User: The target is a site-specific integrase from Haloarculaceae.

Target sequence: MTQDLEPIAPQKAVDLYLAQREDDASERTVQAHKYRLKHFVRWCGQEDLTNLNNLTGRRLYEYRLWRKDDGDLNPVSLRTQLSTLRAFVRFCASIDAIESGTHEEVLLPTLDANDDGKDEMLDAERAEKKG

Starting minibinder: GEEERERLEDKLMNVMYALIDLFEKVEKQPELISREEARLIMRELRKDLIELYRKGDKELRKKVKERLRKHRKYKKIIDRILKEAEEAAAQ

Backbone model:
Amino acid sequence: MTQDLEPIAPQKAVDLYLAQREDDASERTVQAHKYRLKHFVRWCGQEDLTNLNNLTGRRLYEYRLWRKDDGDLNPVSLRTQLSTLRAFVRFCASIDAIESGTHEEVLLPTLDANDDGKDEMLDAERAEKKG
Amino acid sequence: GEEERERLEDKLMNVMYALIDLFEKVEKQPELISREEARLIMRELRKDLIELYRKGDKELRKKVKERLRKHRKYKKIIDRILKEAEEAAAQ
Repeated sequence: MTQDLEPIAPQKAVDLYLAQREDDASERTVQAHKYRLKHFVRWCGQEDLTNLNNLTGRRLYEYRLWRKDDGDLNPVSLRTQLSTLRAFVRFCASIDAIESGTHEEVLLPTLDANDDGKDEMLDAERAEKKG
Repeated sequence: GEEERERLEDKLMNVMYALIDLFEKVEKQPELISREEARLIMRELRKDLIELYRKGDKELRKKVKERLRKHRKYKKIIDRILKEAEEAAAQ
């Protein structure tokens, strides 16, 4: 079944998403999502992406790369921001702004335990004790 | 400069919100996070706090403490993390 998409600008979609989240999430959660999604809206402006109908998995991967560099984000910070983006994209599908299933193309970085091939361990704590 | 200060302030906001996410998950949805994953998250957030203390000015360092201490339920853990990060940054 082909989905007919409804045009919507990024900021307007974010406003609708946050209004929905105010009904079922704490104020702190809403503020966190608002903060994270402002970066996505800023990127959309830079990329001249004025209609979310044009948002694809390829564009979402480009955003991941851009946001990592933009904020010098470690994997945890990038993962939290992409997780919020995934929820937002899923919401956009529920209002016919983005093709259903696109949210699954927002890939989350994995969190690695160090370079654990070796017990260099290391860690700053050990080095500091010897240092 | 101004770009570095903005990046550091973004990093502070990212740390604050990531800690909120972590504490709420550990408390209310512990089945969604392993102990190892929680440890890795804390390690990465500690690195960010060290950078904030090393590169931030006095005003930013004060803001770090103010924002993180608003988590009253986790005050003891937060105070320890802040002290460790400040000590590590001084090296």

Advisor: All structures and binding effects here are computed estimates that would need experiments to confirm.

User: The first candidate combines N14F and H71D. Binder N14, on helix 1, hydrogen-bonds to target Q81, while loop residue H71 rests against and hydrogen-bonds to target R28. Would it bind more strongly or more weakly?

Advisor: Far more weakly, the predictions suggest, so the starting design remains the incumbent. No reliable pose emerges. Phenylalanine cannot keep the side-chain hydrogen bond, but either edit could be responsible.

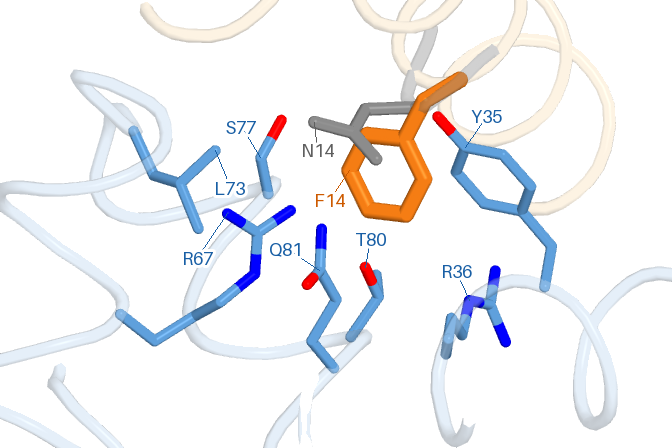
N14F laid onto the earlier pose near target Y35, S77 and Q81, with the old side chain gray, the new one orange and target residues blue. Here and below, any dashes link polar atoms that lie close in one sampled model; a bond that most other predictions lack is treated as absent in the text.

User: Binder K47, on helix 2, has no lasting target contact. Is K47A an upgrade?

Advisor: No, it's a large predicted downgrade and is dropped. The binder's placement becomes uncertain, which the contacts don't explain.

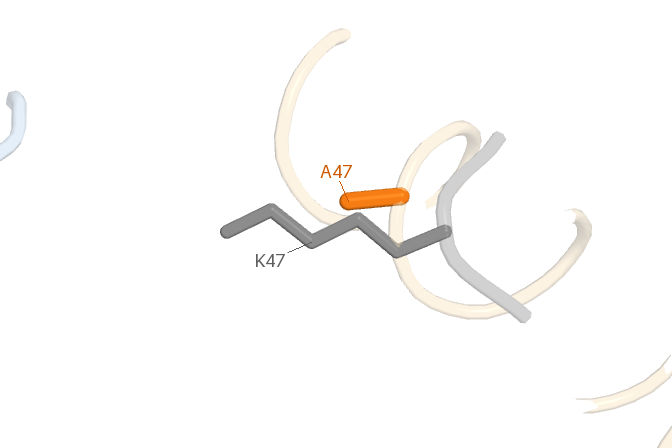
K47A laid onto the earlier pose, with no target residue close enough to draw.

User: Binder I20, on helix 1, leans against target R28. Would I20H bind better or worse?

Advisor: Better, by prediction, and it becomes the incumbent. Histidine keeps the R28 contact and hydrogen-bonds to target T29, so a ring with polar nitrogens probably suits this spot. The pose shifts too: binder R7 gains a salt bridge with target D72, and binder R43 a hydrogen bond to the backbone of target D112.

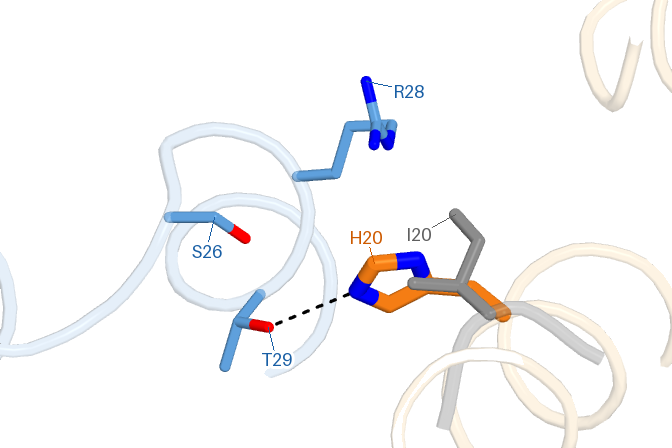
I20H beside target S26, R28 and T29.

User: In this incumbent, K47 grazes target D115. Does K47A improve or worsen binding here?

Advisor: It worsens predicted binding greatly and is dropped. Alanine has no stable contact, and binder R43 loses its bond to target D112, though binder D10 gains a backbone hydrogen bond with target Y35. The lysine's charge may help near this acidic stretch, but such light contact hardly explains either K47A result.

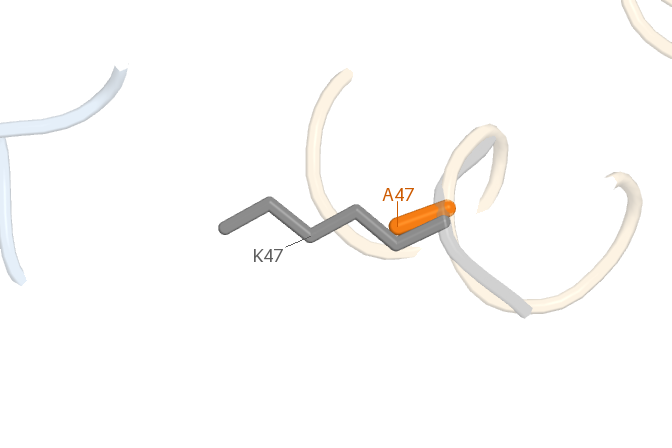
K47A with the old binder laid onto the new pose and no target residue close enough to draw.

User: Binder D10, on helix 1, hydrogen-bonds to target Y35 and H39 and forms a salt bridge with R67. Would D10N be stronger or weaker?

Advisor: Much weaker in the predictions, so the incumbent stays. Asparagine bonds to Y35 through side chain and backbone, but the H39 and R67 links disappear. Since the two residues are similar in size, the negative charge probably matters.

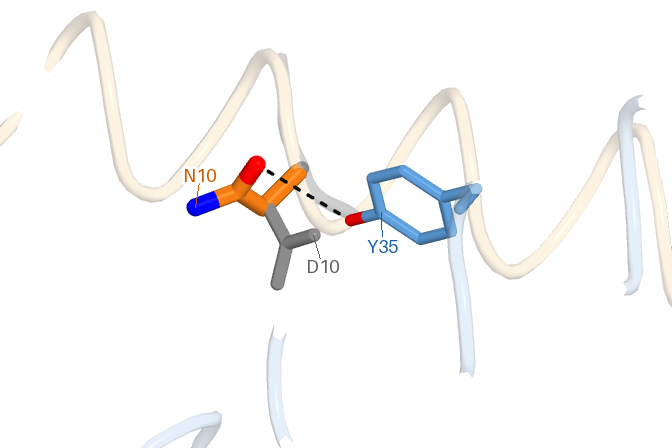
D10N near target Y35, with the old binder laid onto the new pose.

User: Binder L40, on helix 2, sits against target A113. Is L40T an upgrade?

Advisor: No, it's a predicted downgrade and isn't kept. Threonine only brushes target V76, L111, D112 and A113. Its hydroxyl may be a poor match for this largely nonpolar patch.

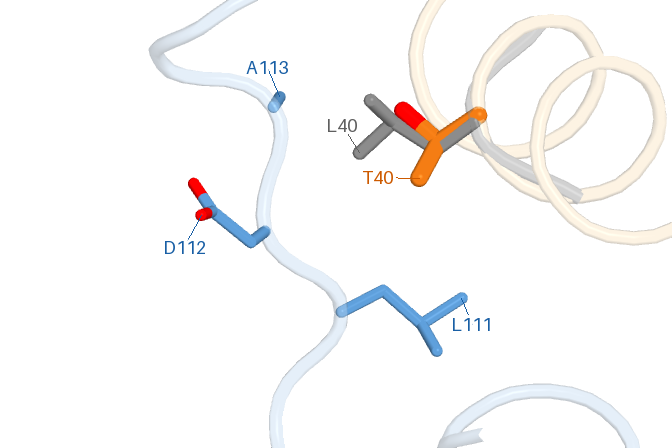
L40T near target L111, D112 and A113, with the old binder laid onto the new pose.

User: Next come D10E and K11R on helix 1. D10 engages target Y35, H39 and R67, while K11 just reaches target D72. Would this bind better or worse?

Advisor: Far worse, as modelled, with no dependable pose, so neither is kept. Both edits preserve charge, suggesting that side-chain length or shape matters, though their effects can't be separated.

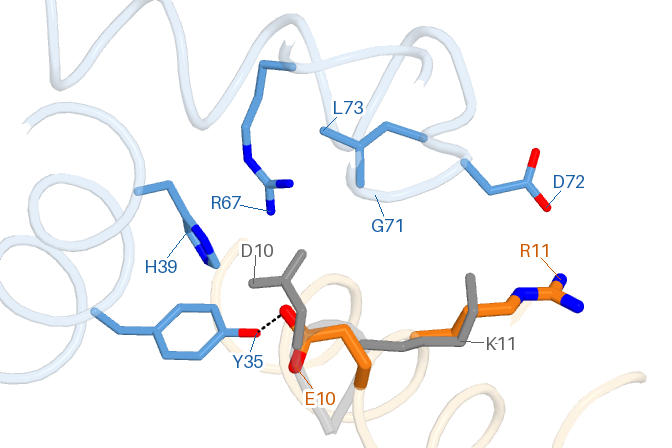
D10E and K11R near target Y35, H39, R67 and D72.

User: On helix 1, R7 forms a salt bridge with target D72 and E24 hydrogen-bonds to target T29. Do R7G and E24A together improve or worsen binding?

Advisor: They worsen predicted binding and are dropped. Neither small replacement holds a target contact. The pose shifts, and binder H71 gains a hydrogen bond to target R28, apparently too little to compensate. Either loss could matter.

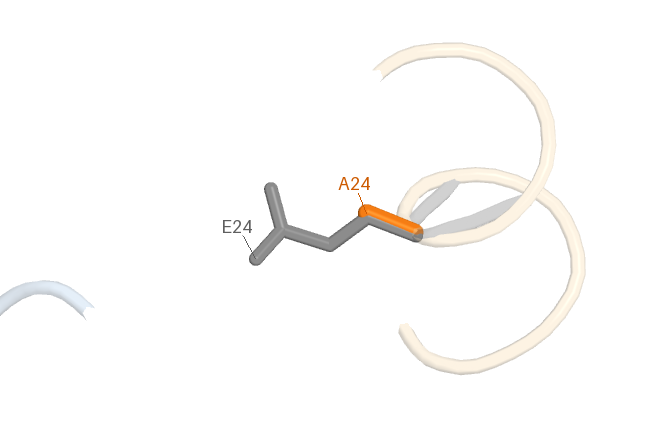
E24A with the old binder laid onto the new pose and no target residue close enough to draw.

User: Now D10Y with E51K. D10 bonds to target Y35, H39 and R67, and E51, on helix 2, lies near the similarly charged target D72. Stronger or weaker?

Advisor: Far weaker, the modelling suggests, and the incumbent stands. No convincing pose is found. Lysine could in principle relieve the repulsion, but any benefit may be hidden by the loss of aspartate.

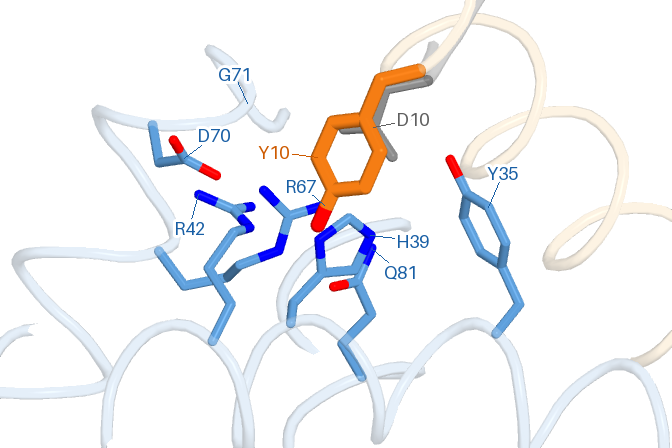
D10Y laid onto the earlier pose near target Y35, H39 and R67.

User: Binder D21, on helix 1, forms a salt bridge with target R36. Is D21W an upgrade?

Advisor: No, it's a steep predicted downgrade and is discarded. The complex has no trustworthy arrangement. Tryptophan removes the charge that pairs with arginine and may also be too bulky.

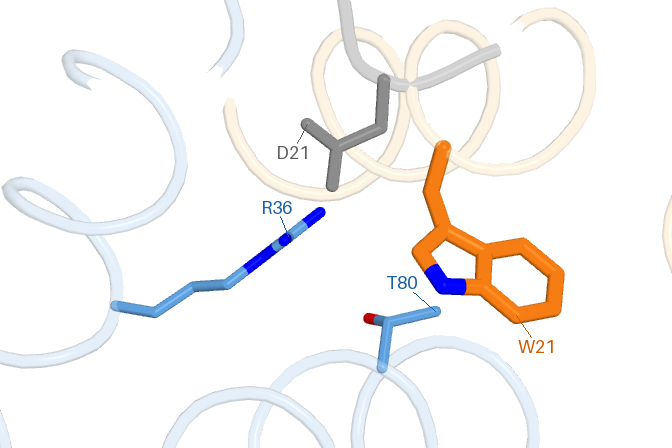
D21W beside target R36 and T80.

User: Consider A18G with L40V. A18, on helix 1, lightly contacts target R36, V76 and T80, while L40 rests on target A113. Better or worse?

Advisor: Better, by prediction, and both edits enter the incumbent. Glycine only skims R36, and valine keeps the A113 contact. Smaller side chains may let the helices settle more comfortably. Valine is shaped like threonine without the hydroxyl, which fits a nonpolar preference at 40, but neither edit can take the credit alone.

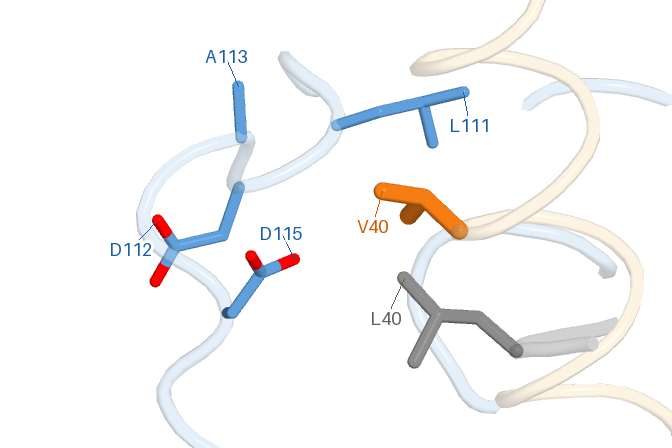
L40V beside target L111, D112, A113 and D115.

User: D21 still pairs with target R36. Does D21E improve or worsen binding?

Advisor: It worsens predicted binding and isn't kept. The salt bridge survives, but binder Y17 loses a backbone hydrogen bond with R36, and binder I41 loses its contact with target L111. The extra length probably disturbs the surrounding fit.

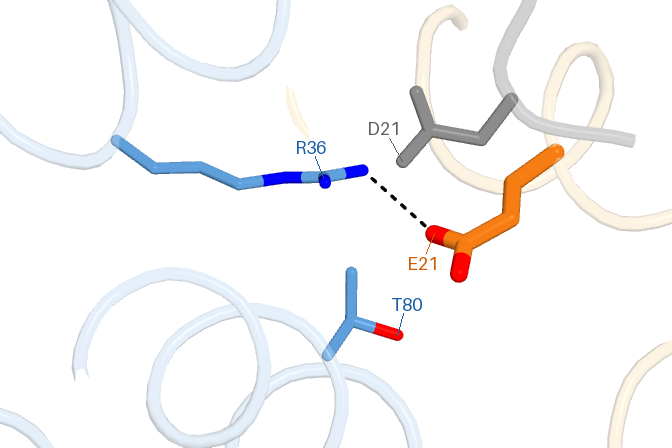
D21E beside target R36 and T80.

User: Binder N14 hydrogen-bonds to target Q81. Would N14D be stronger or weaker?

Advisor: Much weaker, as computed, so the incumbent stays. Aspartate bonds to both Q81 and target Y35, yet binder D10 loses its links to target Y35, H39 and R67. A second negative charge one helical turn away may repel D10 or compete for its partners.

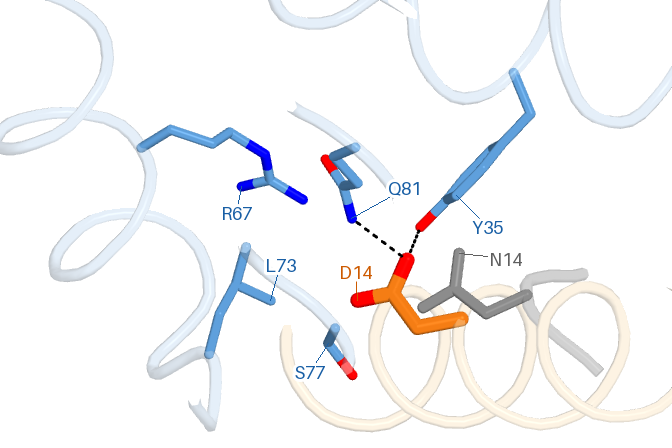
N14D among target Y35, R67, S77 and Q81.

User: What about D10Y alone, at the residue linking target Y35, H39 and R67? Is that an upgrade?

Advisor: No, it's a large predicted downgrade, without a credible pose, and is dropped. So tyrosine is damaging even without E51K. Like asparagine it lacks the charge, and its ring may also crowd the site.

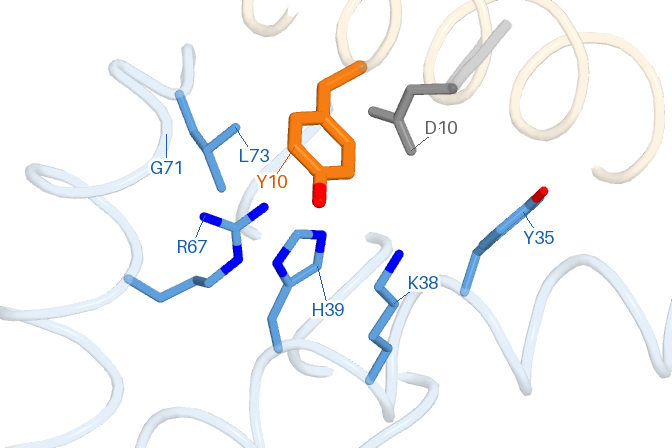
D10Y near target Y35, H39 and R67.

User: D10S and N14S replace the residues bonding to target Y35, H39, R67 and Q81. Would that bind better or worse?

Advisor: Far worse, the predictions say, and neither carries forward. The binding pose is unresolved. Serine is polar but short and uncharged, so it probably can't rebuild this network, though each edit's share is unknown.

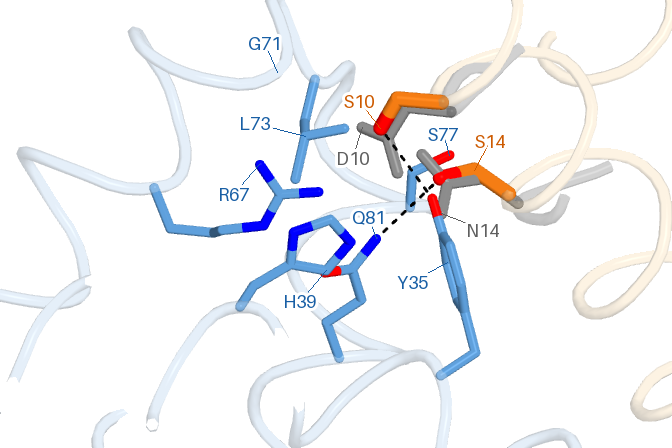
D10S and N14S near target Y35, H39, R67 and Q81.

User: On helix 2, I41 nestles against target V76 and L111, and R43 lies along target D115, forming a salt bridge. Do I41S and R43H improve or worsen binding?

Advisor: They worsen predicted binding sharply and are dropped. Serine retains only V76, and histidine has no persistent contact. In the shifted pose, binder E36 meets target A113 and binder H71 meets target R28, but binder H20 loses its bond to the backbone of target T29. Lost nonpolar surface and lost charge could both contribute.

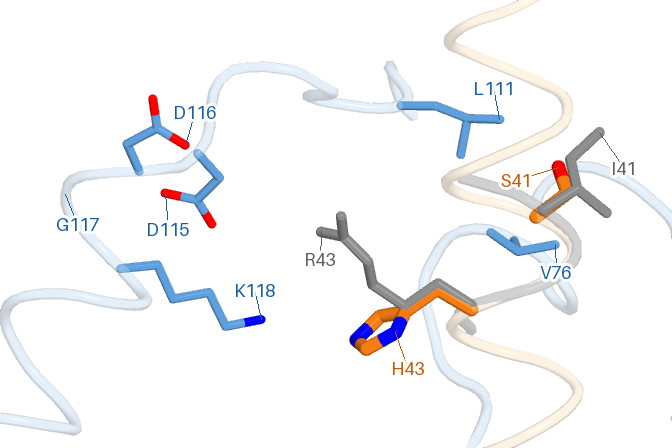
R43H and I41S near target V76, L111 and D115.

User: Next are N14H and E51L. N14 bonds to target Q81, and E51 sits near the negative charge of target D72. Stronger or weaker?

Advisor: Far weaker in the modelling, so the incumbent holds. Histidine trades Q81 for contact and a hydrogen bond with target S77, while leucine finds no steady partner. The pose moves, and binder D10 gains packing and a backbone bond with target Y35. Losing Q81 may be costly, but this pair doesn't isolate it.

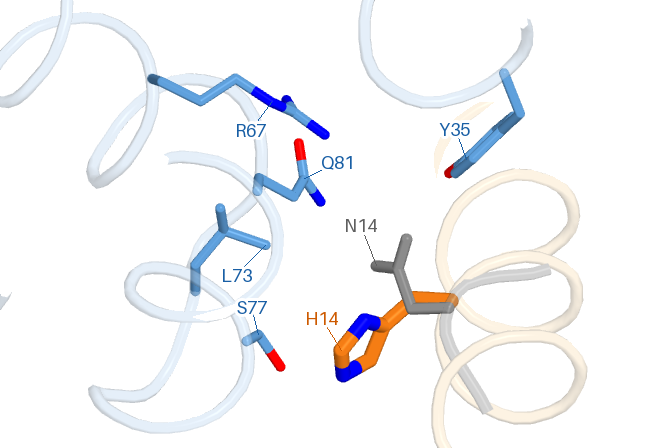
N14H near target Y35, S77 and Q81.

User: Now N14Y with E44M. N14 bonds to target Q81, while E44, on helix 2, touches target V76 and makes a backbone hydrogen bond with target N74. Is this an upgrade?

Advisor: No, it's a major predicted downgrade and isn't kept. The pose shifts, with tyrosine against target L73 and S77 and methionine against target P75 and V76. The added packing seems not to make up for the lost hydrogen bonds, though either edit may dominate.

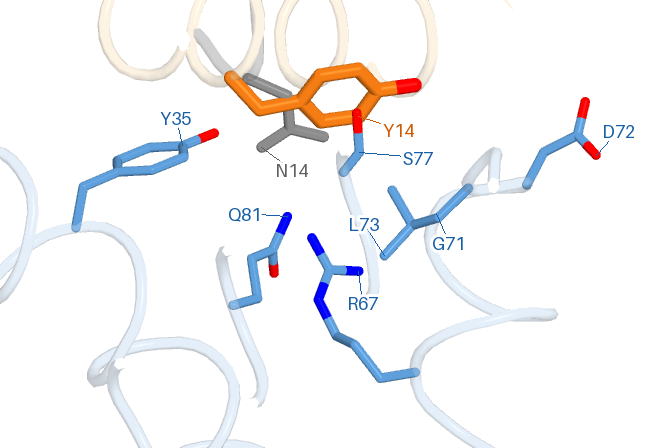
N14Y near target L73, S77 and Q81.

User: Consider D21T with L45V. D21 forms its salt bridge with target R36, and L45, on helix 2, grazes target V76 and S77. Better or worse?

Advisor: Far worse, by prediction, and both are dropped. Threonine offers R36 only a hydrogen bond, and valine keeps no regular contact. The binder shifts, its D10 and N14 gaining contacts with target Y35 while its I41 leaves target L111. The missing charge is a plausible cause, but L45V may contribute.

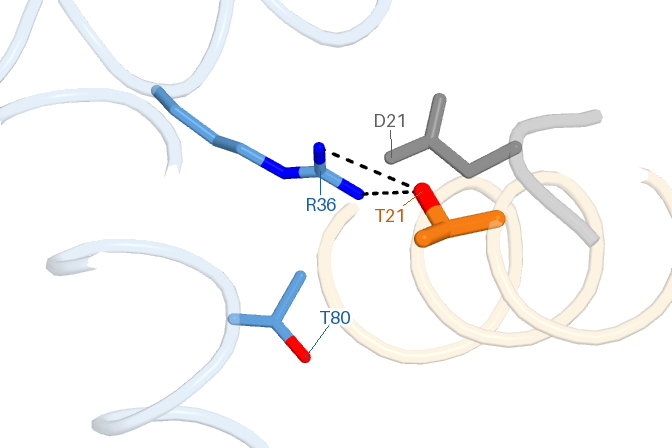
D21T beside target R36 and T80.

User: Which design is best overall?

Advisor: The incumbent carrying A18G, I20H and L40V. It has a confidently modelled interface and is predicted to bind far better than the start.

Final sequence: GEEERERLEDKLMNVMYGLHDLFEKVEKQPELISREEARVIMRELRKDLIELYRKGDKELRKKVKERLRKHRKYKKIIDRILKEAEEAAAQ

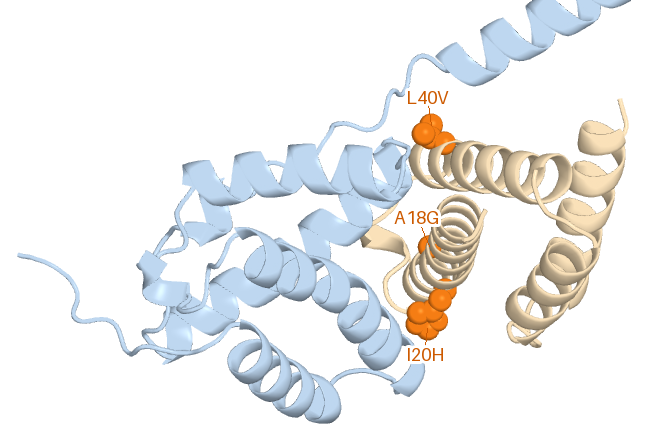
The final complex, with the target pale blue, the binder pale orange and side chains that differ from the start as orange spheres.

User: What does this target want from a binder?

Advisor: On helix 1, the predictions favor precisely sized polar residues: aspartate at 10 for target Y35, H39 and R67, neutral asparagine at 14 for Q81, and aspartate at 21 for R36. Histidine at 20 suits target R28 and T29, with binder E24 bonding nearby to target S26 and T29. Binder M13 and Y17 cover target Y35, though neither was varied.

On helix 2, they favor nonpolar residues at 40 and 41 against target A113, V76 and L111, with valine at 40 supported only alongside glycine at 18. Binder R43 pairs with target D115, binder E44 and D48 bond to target N74, and lysine at 47 is preferred over alanine despite little contact.

The predictions argue against removing the charge or adding bulk at 10 and 21, placing an acid at 14, or putting threonine at 40. Even a conservative edit that keeps its own contact can cost others across the interface.